# Editing a nanobody against a Bacteroidota PIN-domain protein

The target is a predicted nucleic acid-binding protein from Bacteroidota that contains a PIN domain.

Target sequence: MSLTGSREYSIVITDTSCFITLDKIGAFDVLRKAFSHIATTPEIQEEFGSELPEWIEIRPVQDHTLKEVFKETVDAGEASAIALAMETSNAVLIIDDLKGRKLASKMALSFMGTLSLLVKAKEYGVIPSIKPYIEKIQATNFRIAPSLVDLVLERTGEK

Starting nanobody, numbered sequentially along the chain: EVQLVESGGGLVKPGGSLRLSCAASGRTSNLKSSAWFRQAPGKEREFVSAIVNGRTTFYADSVKGRFTISRDNAKNSLYLQMNSLRAEDTAVYYCAATYSEDLPLDEEGYDYWGQGTLVTVSS

A model of the two together, with the target as the first chain:
């Protein structure tokens, strides 16, 4: 198994919804093992409401004006994450909300959702199987389309 | 801010082959997923194939085994090799792209679209 994941991205900027989901399914270690540098913003730390693991960098946005403009379209956490990505070379965002995704696209920023994080973790050899994690997510109030679950399991060889 | 231009469409007999191309220009360096959709006359546009991160491919059931999606990073181009063509493959084929690494099967997942290239499969 080829393990190339930690070098694919210089930094991964993670949104509140991803942290909440990972907390609910007990998978913070998956995030830590999949990527070499994980960051977020003070706004997202506040939204999460619990102490984040020390290995997650908390990085304030420097361009406050841009962040405030983004807040007209998305919530404060997402605005801060997208603004931070604008300031950061070779970053990827983890964002699940449609409005946040559309804004990230408008800014030509790369992104993925929480489910794709798990797919990456399997590709990197961090987890042997995605199915147990999907089952745990489905037991929460986080929604995954059944057709997307089937596609992911089929593509990863778990169907 | 990304422009996509399809080419390679045309008239072909059943059982024939055709290769579609999609050239991308503009802010392309962070694009992560590219796809082909098609729209037959009187039908809704439907998913054909996608490639994520230039390596992970997806196909609609109706084209599996006959169509192959590929990407040339040096040319900033997306391709669709269509073999064993059938009359029901007649459609306008559209190239689409997005900055998302997710598994985008729906039109809403793509931010940029080409104007389309017509493929006609007819005796």

Every structure here is a computed model of the two proteins together, and every binding outcome is a prediction, not a measurement.

## CDR3 and the target loop around Phe111

Q: Does changing the binder's tyrosine 99 to isoleucine, in CDR3, sacrifice predicted binding strength?

A: Yes, a great deal of predicted strength is sacrificed. Tyr99 rests against the target's Ser105, Ala108, Leu109 and Phe111, and its backbone hydrogen-bonds to that of Phe111. With isoleucine, the binder cannot be placed reliably. A shorter side chain that branches near the backbone may cover this patch poorly.

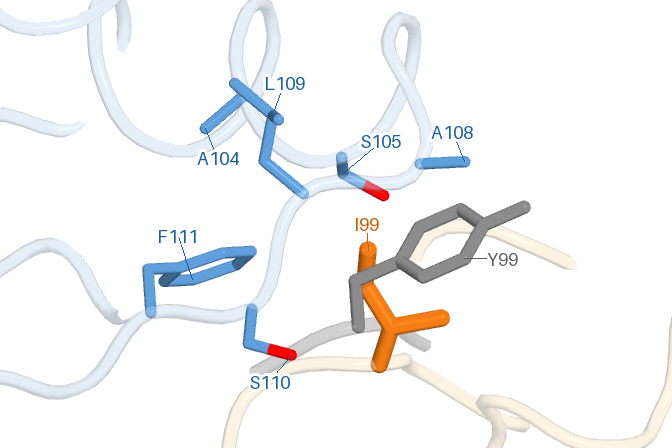
Tyrosine 99 to isoleucine, with the old side chain gray, the new one orange, and target residues including Ser105, Ala108 and Phe111 blue. Throughout, dashed lines are the polar contacts of just the one model drawn; some don't hold up in repeat predictions, and the text doesn't count them.

Q: Would tyrosine 99 to isoleucine plus glutamate 101 to methionine, both in CDR3, alter predicted binding?

A: Yes, it is predicted to be far weaker, with no dependable complex. Binder Glu101 had bonded to the target's Tyr9 and Phe111 backbone and formed a salt bridge with its Lys120. Since Ile99 is damaging alone, this step says little about methionine.

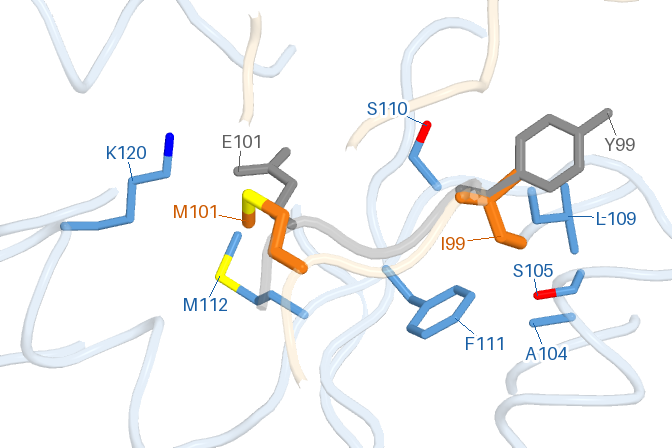
Tyrosine 99 to isoleucine and glutamate 101 to methionine, overlaid on the earlier pose near target Phe111, Met112 and Lys120.

## CDR2, CDR3 and the neighbouring target helices

Q: How does predicted binding shift, if at all, with phenylalanine 58 to leucine in CDR2?

A: The prediction shifts downward. The ring of Phe58 lies against target Arg155, whereas leucine keeps no lasting contact. Flat aromatic rings make good partners for arginine, and leucine probably lacks the reach and shape to substitute.

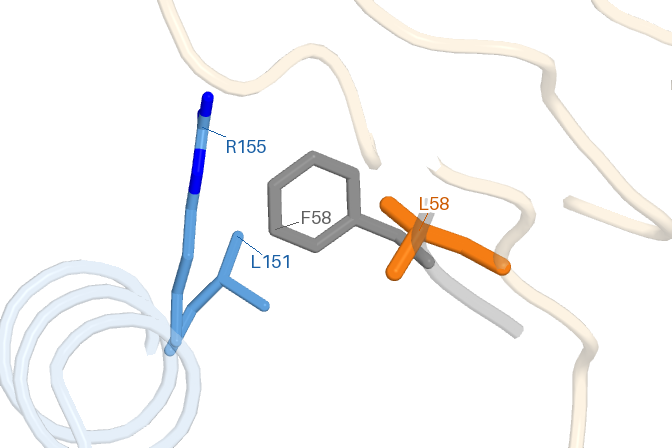
Phenylalanine 58 to leucine beside target Leu151 and Arg155.

Q: Does serine 100 to glutamine, in CDR3, cost any modelled strength?

A: Yes, the modelled loss is large. Ser100 sits against target Phe111, between two binder residues that hydrogen-bond to the Phe111 backbone. The glutamine variant has no trustworthy bound arrangement, which suggests there is little room for a longer side chain.

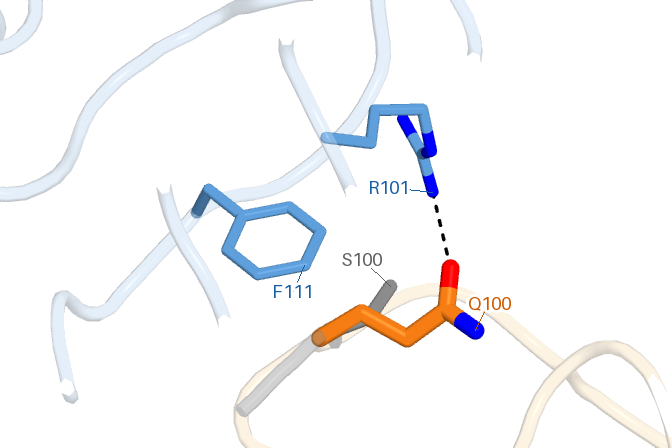
Serine 100 to glutamine beside target Arg101 and Phe111.

Q: Would aspartate 111 to glycine, late in CDR3, change the expected binding?

A: Yes, it is expected to be much weaker. Binder Asp111 hydrogen-bonds to target Ser105, while glycine makes no stable contact. Binder Tyr112 gains a bond to the backbone of that serine, but this does not compensate. Glycine may also loosen the base of the loop.

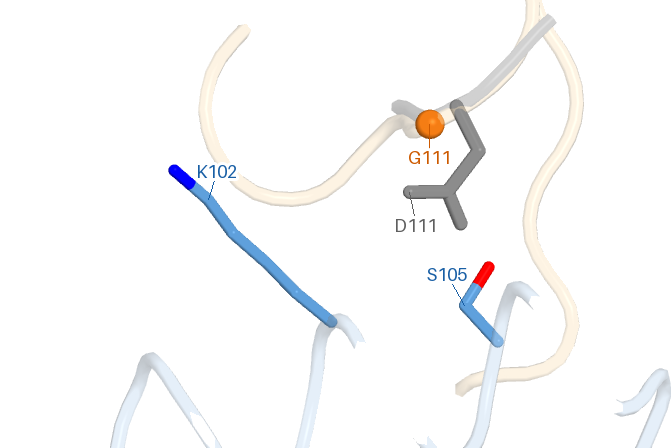
Aspartate 111 to glycine beside target Lys102 and Ser105.

Q: Which way, if any, does computed binding move with aspartate 106 to leucine in CDR3?

A: Computed binding moves down. Asp106 has no persistent target partner, and leucine only grazes target Leu151. Meanwhile, binder Asn30 and Lys32 lose their contacts with target Ser110. The new hydrophobic side chain probably buries too little surface to be useful.

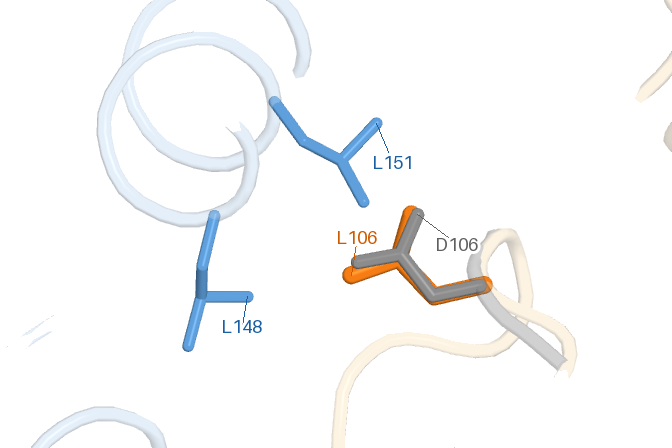
Aspartate 106 to leucine near target Leu148 and Leu151, with the old binder overlaid on the new pose.

## The binder loops around target Ser105 to Phe111

Q: Does pairing asparagine 53 to isoleucine in CDR2 with tyrosine 99 to tryptophan in CDR3 sacrifice predicted strength?

A: Yes, predicted strength falls steeply. Ile53 loses asparagine's faint contacts with target Glu8, Tyr9 and Lys120. Trp99 still meets target Ser105 and Ala108 but gives up Leu109 and Phe111, including the backbone bond, and CDR1 loses hydrogen bonds too. The larger ring may displace the loop, though neither edit is tested alone.

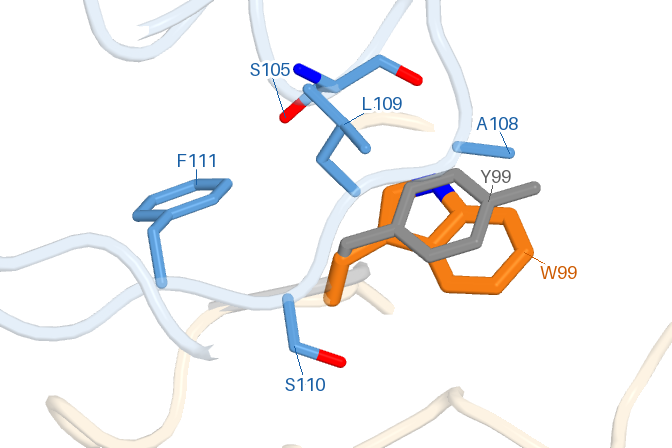
Tyrosine 99 to tryptophan beside target Ser105, Ala108, Leu109 and Phe111.

Q: Would asparagine 30 to serine in CDR1, with serine 100 to glutamate in CDR3, make any difference to modelled binding?

A: Yes, modelled binding is far weaker, and the binder's position becomes uncertain. Asn30 had hydrogen-bonded to target Ala108 and Ser110, and Ser100 had touched target Phe111. Crowding at position 100 would echo the glutamine result, but the CDR1 edit could also contribute.

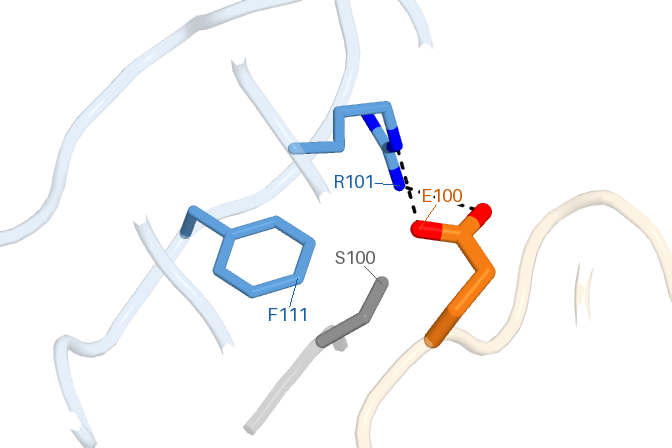
Serine 100 to glutamate beside target Arg101 and Phe111.

Q: How does predicted binding respond to tyrosine 99 to arginine plus leucine 105 to glutamate, both in CDR3?

A: The prediction shifts upward, and this pair replaces the starting sequence as the best design so far. Arg99 stays against target Ser105 and Ala108 and adds hydrogen bonds to that serine, although the contacts with target Leu109 and Phe111 drop away.

Binder Glu105 keeps leucine's contact with target Leu151 and adds a salt bridge to target Arg155. Both new side chains offer a carbon stem for packing and a charged tip for polar partners, so either could supply the gain.

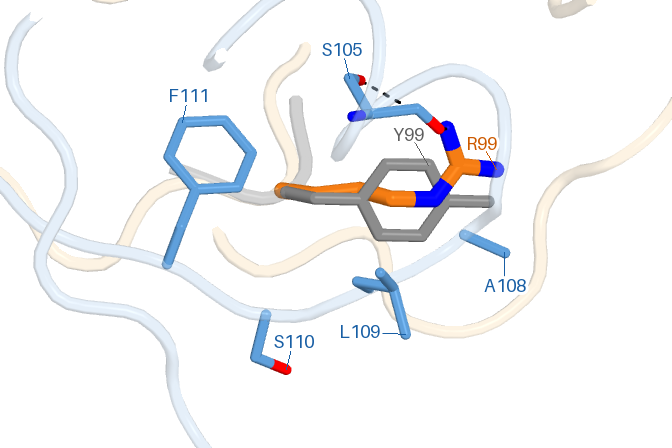
Tyrosine 99 to arginine beside target Ser105, Ala108 and Phe111.

Q: Does arginine 27 to lysine in CDR1, with serine 100 to threonine in CDR3, give up computed strength?

A: Yes, computed strength drops sharply, and no convincing complex emerges. Arg27 had bonded to the backbone of target Lys106, while Ser100 lay against target Phe111. Even threonine's extra methyl group may crowd that spot, but lysine could share the blame.

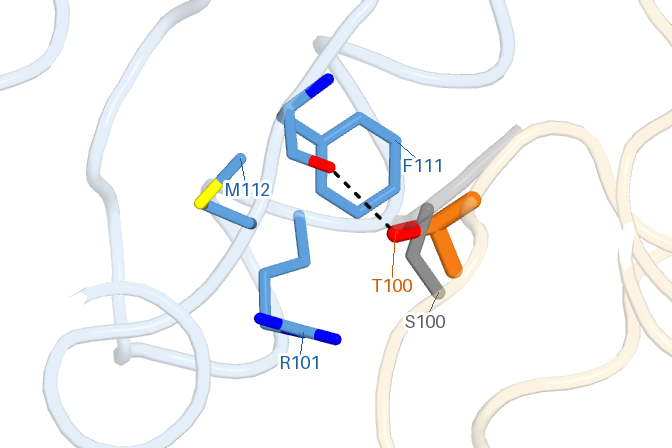
Serine 100 to threonine beside target Arg101, Phe111 and Met112.

## The middle of CDR3

Q: Would aspartate 102 to asparagine and aspartate 106 to tyrosine leave predicted binding any different from the best design so far?

A: Yes, the variant is predicted to bind much more weakly. Binder Asp102 forms a salt bridge with target Arg101 and hydrogen bonds with the target's Ser116 and Gly113 backbone. Neutral asparagine only brushes Arg101 and Ser116. Binder Tyr106 keeps the contact with target Leu148 and adds Leu151, so the lost polar network seems the likelier cause.

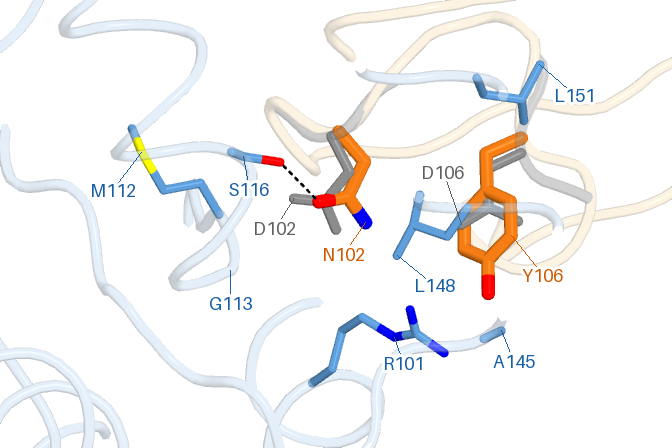
Aspartate 102 to asparagine and aspartate 106 to tyrosine, with target Arg101, Ser116, Leu148 and Leu151.

Q: How does expected binding shift, if at all, with arginine 99 to valine and glutamate 101 to alanine?

A: It is expected to fall a long way, and the model finds no reliable fit. Arg99 had engaged target Ser105 and Ala108, and Glu101 had reached target Tyr9, Met112 and Lys120. Shortening both side chains plausibly removes too much of the interface's core.

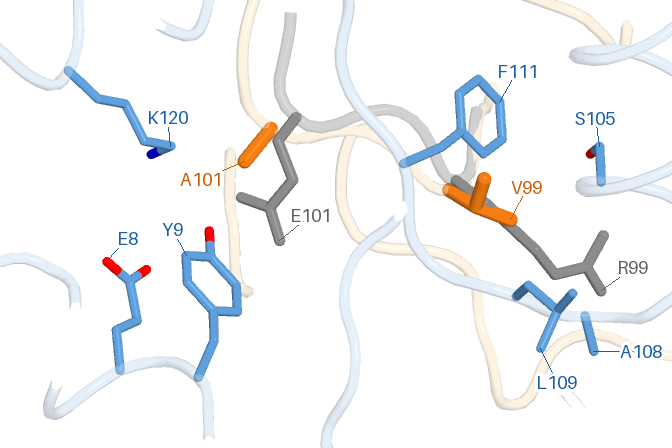
Arginine 99 to valine and glutamate 101 to alanine, overlaid on the earlier pose near target Tyr9, Ser105, Phe111 and Lys120.

Q: Does leucine 103 to glutamate sacrifice modelled strength?

A: Yes, modelled strength suffers heavily, leaving no credible bound position. Binder Leu103 nestles against target Leu151, Val152 and Arg155. Despite the nearby arginine, this patch is largely hydrophobic, and burying a charge there is probably costly.

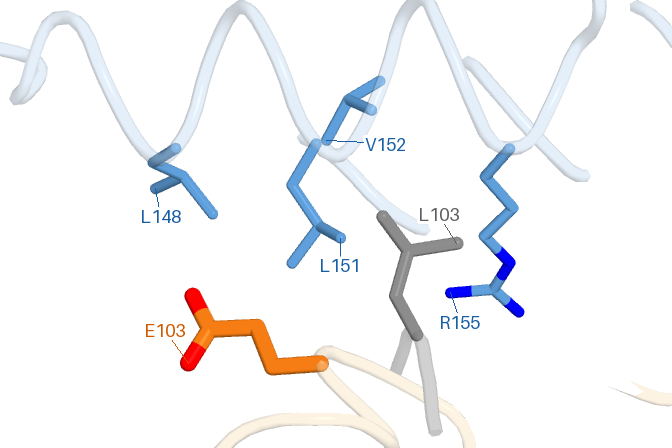
Leucine 103 to glutamate beside target Leu148, Leu151, Val152 and Arg155.

Q: Would glutamate 101 to isoleucine make the binder's predicted hold any different?

A: No, the prediction is essentially unchanged, and Glu101 stays. Isoleucine loses the hydrogen bond to target Tyr9 and the salt bridge to target Lys120. It preserves the packing against the target's Tyr9 and Met112 and the backbone bond with its Phe111. Those shared contacts appear to matter more than charge.

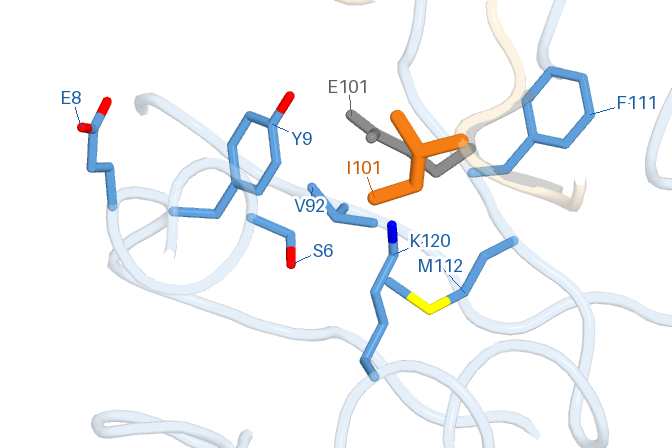
Glutamate 101 to isoleucine beside target Tyr9, Phe111, Met112 and Lys120.

Q: Where does computed binding go with proline 104 to asparagine?

A: Computed binding goes up, and the edit joins the best design so far. The residue itself only trades a glancing contact with target Arg155 for one with target Leu151. Elsewhere, binder Asn30 and Lys32 settle against target Ser110, and binder Arg55 gains a salt bridge to target Glu8.

Other contacts disappear, including binder Glu105's salt bridge and binder Asp111's hydrogen bond, so the contacts do not clearly explain the gain. Removing proline's backbone constraint may let the loop sit more comfortably.

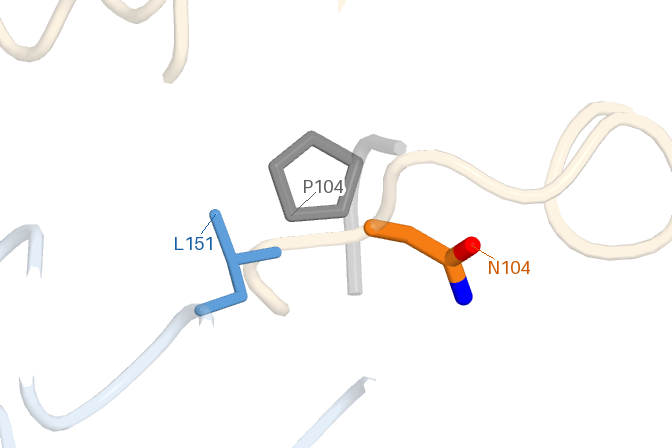
Proline 104 to asparagine near target Leu151, with the old binder overlaid on the new pose.

## The start of CDR3 and the flanking loops

Q: Does threonine 98 to serine, with arginine 99 to tyrosine, cost any predicted strength?

A: No, predicted strength improves, and both CDR3 edits are carried forward. Neither residue at position 98 holds a target contact. By this step, Arg99 already touches target Leu109 and bonds to the target's Phe111 backbone. Tyrosine keeps both contacts and adds packing against Phe111, while giving up a bond to the target's Ser105 backbone. Binder Asp111 also regains its bond to that serine. The ring may fit better, but Ser98 could help indirectly.

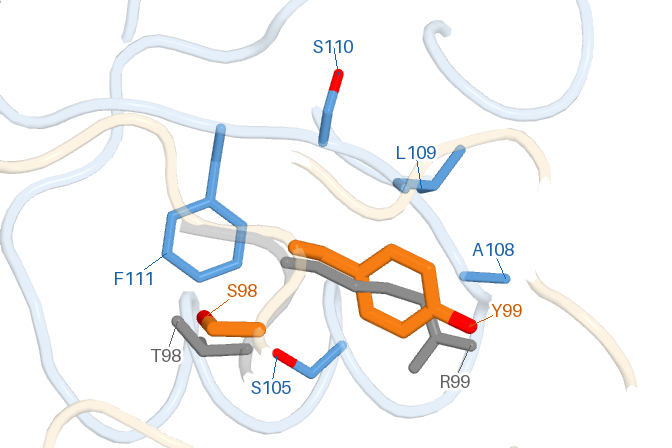
Threonine 98 to serine and arginine 99 to tyrosine, with target Ser105, Ala108, Leu109 and Phe111.

Q: Would arginine 55 to aspartate in CDR2, with glutamate 105 to isoleucine in CDR3, change modelled binding?

A: Yes, modelled binding is weaker. Arg55 touches target Leu3 and forms salt bridges with target Glu8 and Glu123. Aspartate loses all of this, and those acidic residues would be expected to repel it. Ile105 only skims target Ser147 and Leu151, where glutamate had rested against Leu151. Either edit may account for the decline.

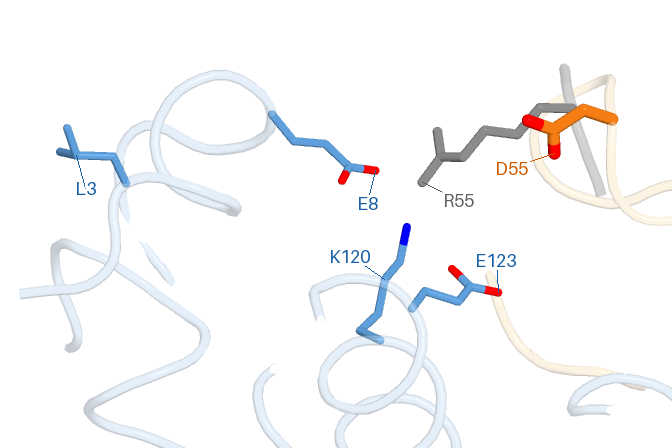
Arginine 55 to aspartate beside target Leu3, Glu8, Lys120 and Glu123.

Q: How does predicted binding shift, if at all, with lysine 32 to alanine in CDR1 and tyrosine 99 to valine in CDR3?

A: The prediction shifts far downward. Ala32 loses lysine's contact with target Ser110, and binder Arg55 lets go of target Leu3 and Glu123. Valine keeps the same partners as tyrosine, backbone bond included, so the contacts at position 99 do not explain the drop. It may cover them less fully, but its effect cannot be separated from alanine's.

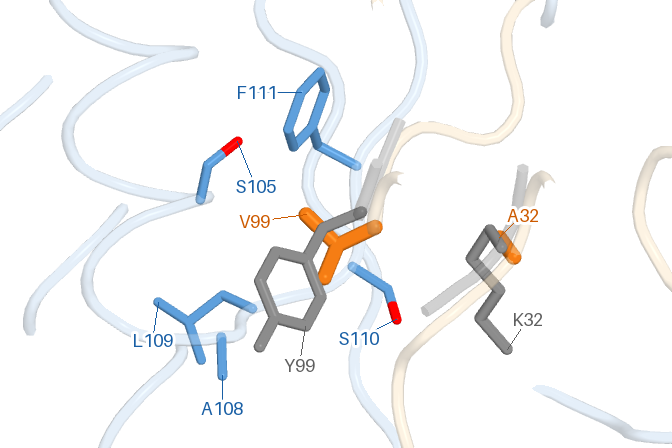
Lysine 32 to alanine and tyrosine 99 to valine, with target Ser105, Ala108, Ser110 and Phe111.

## The whole interface

The best design overall differs from the start by threonine 98 to serine, proline 104 to asparagine and leucine 105 to glutamate, with position 99 back at tyrosine. It is predicted to bind far better than the starting nanobody, and its interface is modelled with confidence.

Final sequence: EVQLVESGGGLVKPGGSLRLSCAASGRTSNLKSSAWFRQAPGKEREFVSAIVNGRTTFYADSVKGRFTISRDNAKNSLYLQMNSLRAEDTAVYYCAASYSEDLNEDEEGYDYWGQGTLVTVSS

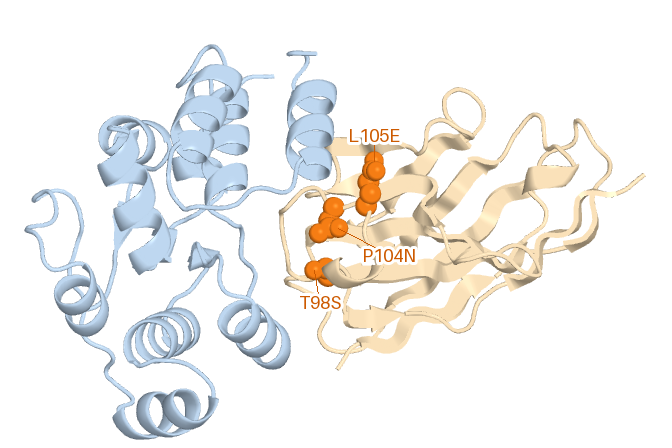
The final complex, with the target pale blue, the binder pale orange and the side chains that differ from the start as orange spheres.

The predictions favor a binder whose CDR3 pairs its backbone with target Phe111 through positions 99 and 101. Position 99 suits tyrosine and accepts arginine, while every variant with isoleucine, valine or tryptophan there fares much worse. Position 100 appears to need a small serine. Position 101 takes glutamate or isoleucine, both of which reach target Tyr9 and Met112.

Further along the binder loop, the models favor a negative Asp102 facing target Arg101, a hydrophobic Leu103 against target Leu151 and Val152, and aspartate over glycine at 111. Asparagine at 104 is the only gain traced to a single edit, since Ser98 and Glu105 each arrive with a partner.

Around that core, the predictions support an aromatic Phe58 against target Arg155 and, less certainly, a positive Arg55 near target Glu8 and Glu123. They discourage extra bulk at binder position 100, a negative charge at 103, and replacing Asp106 with leucine for the sake of a marginal contact.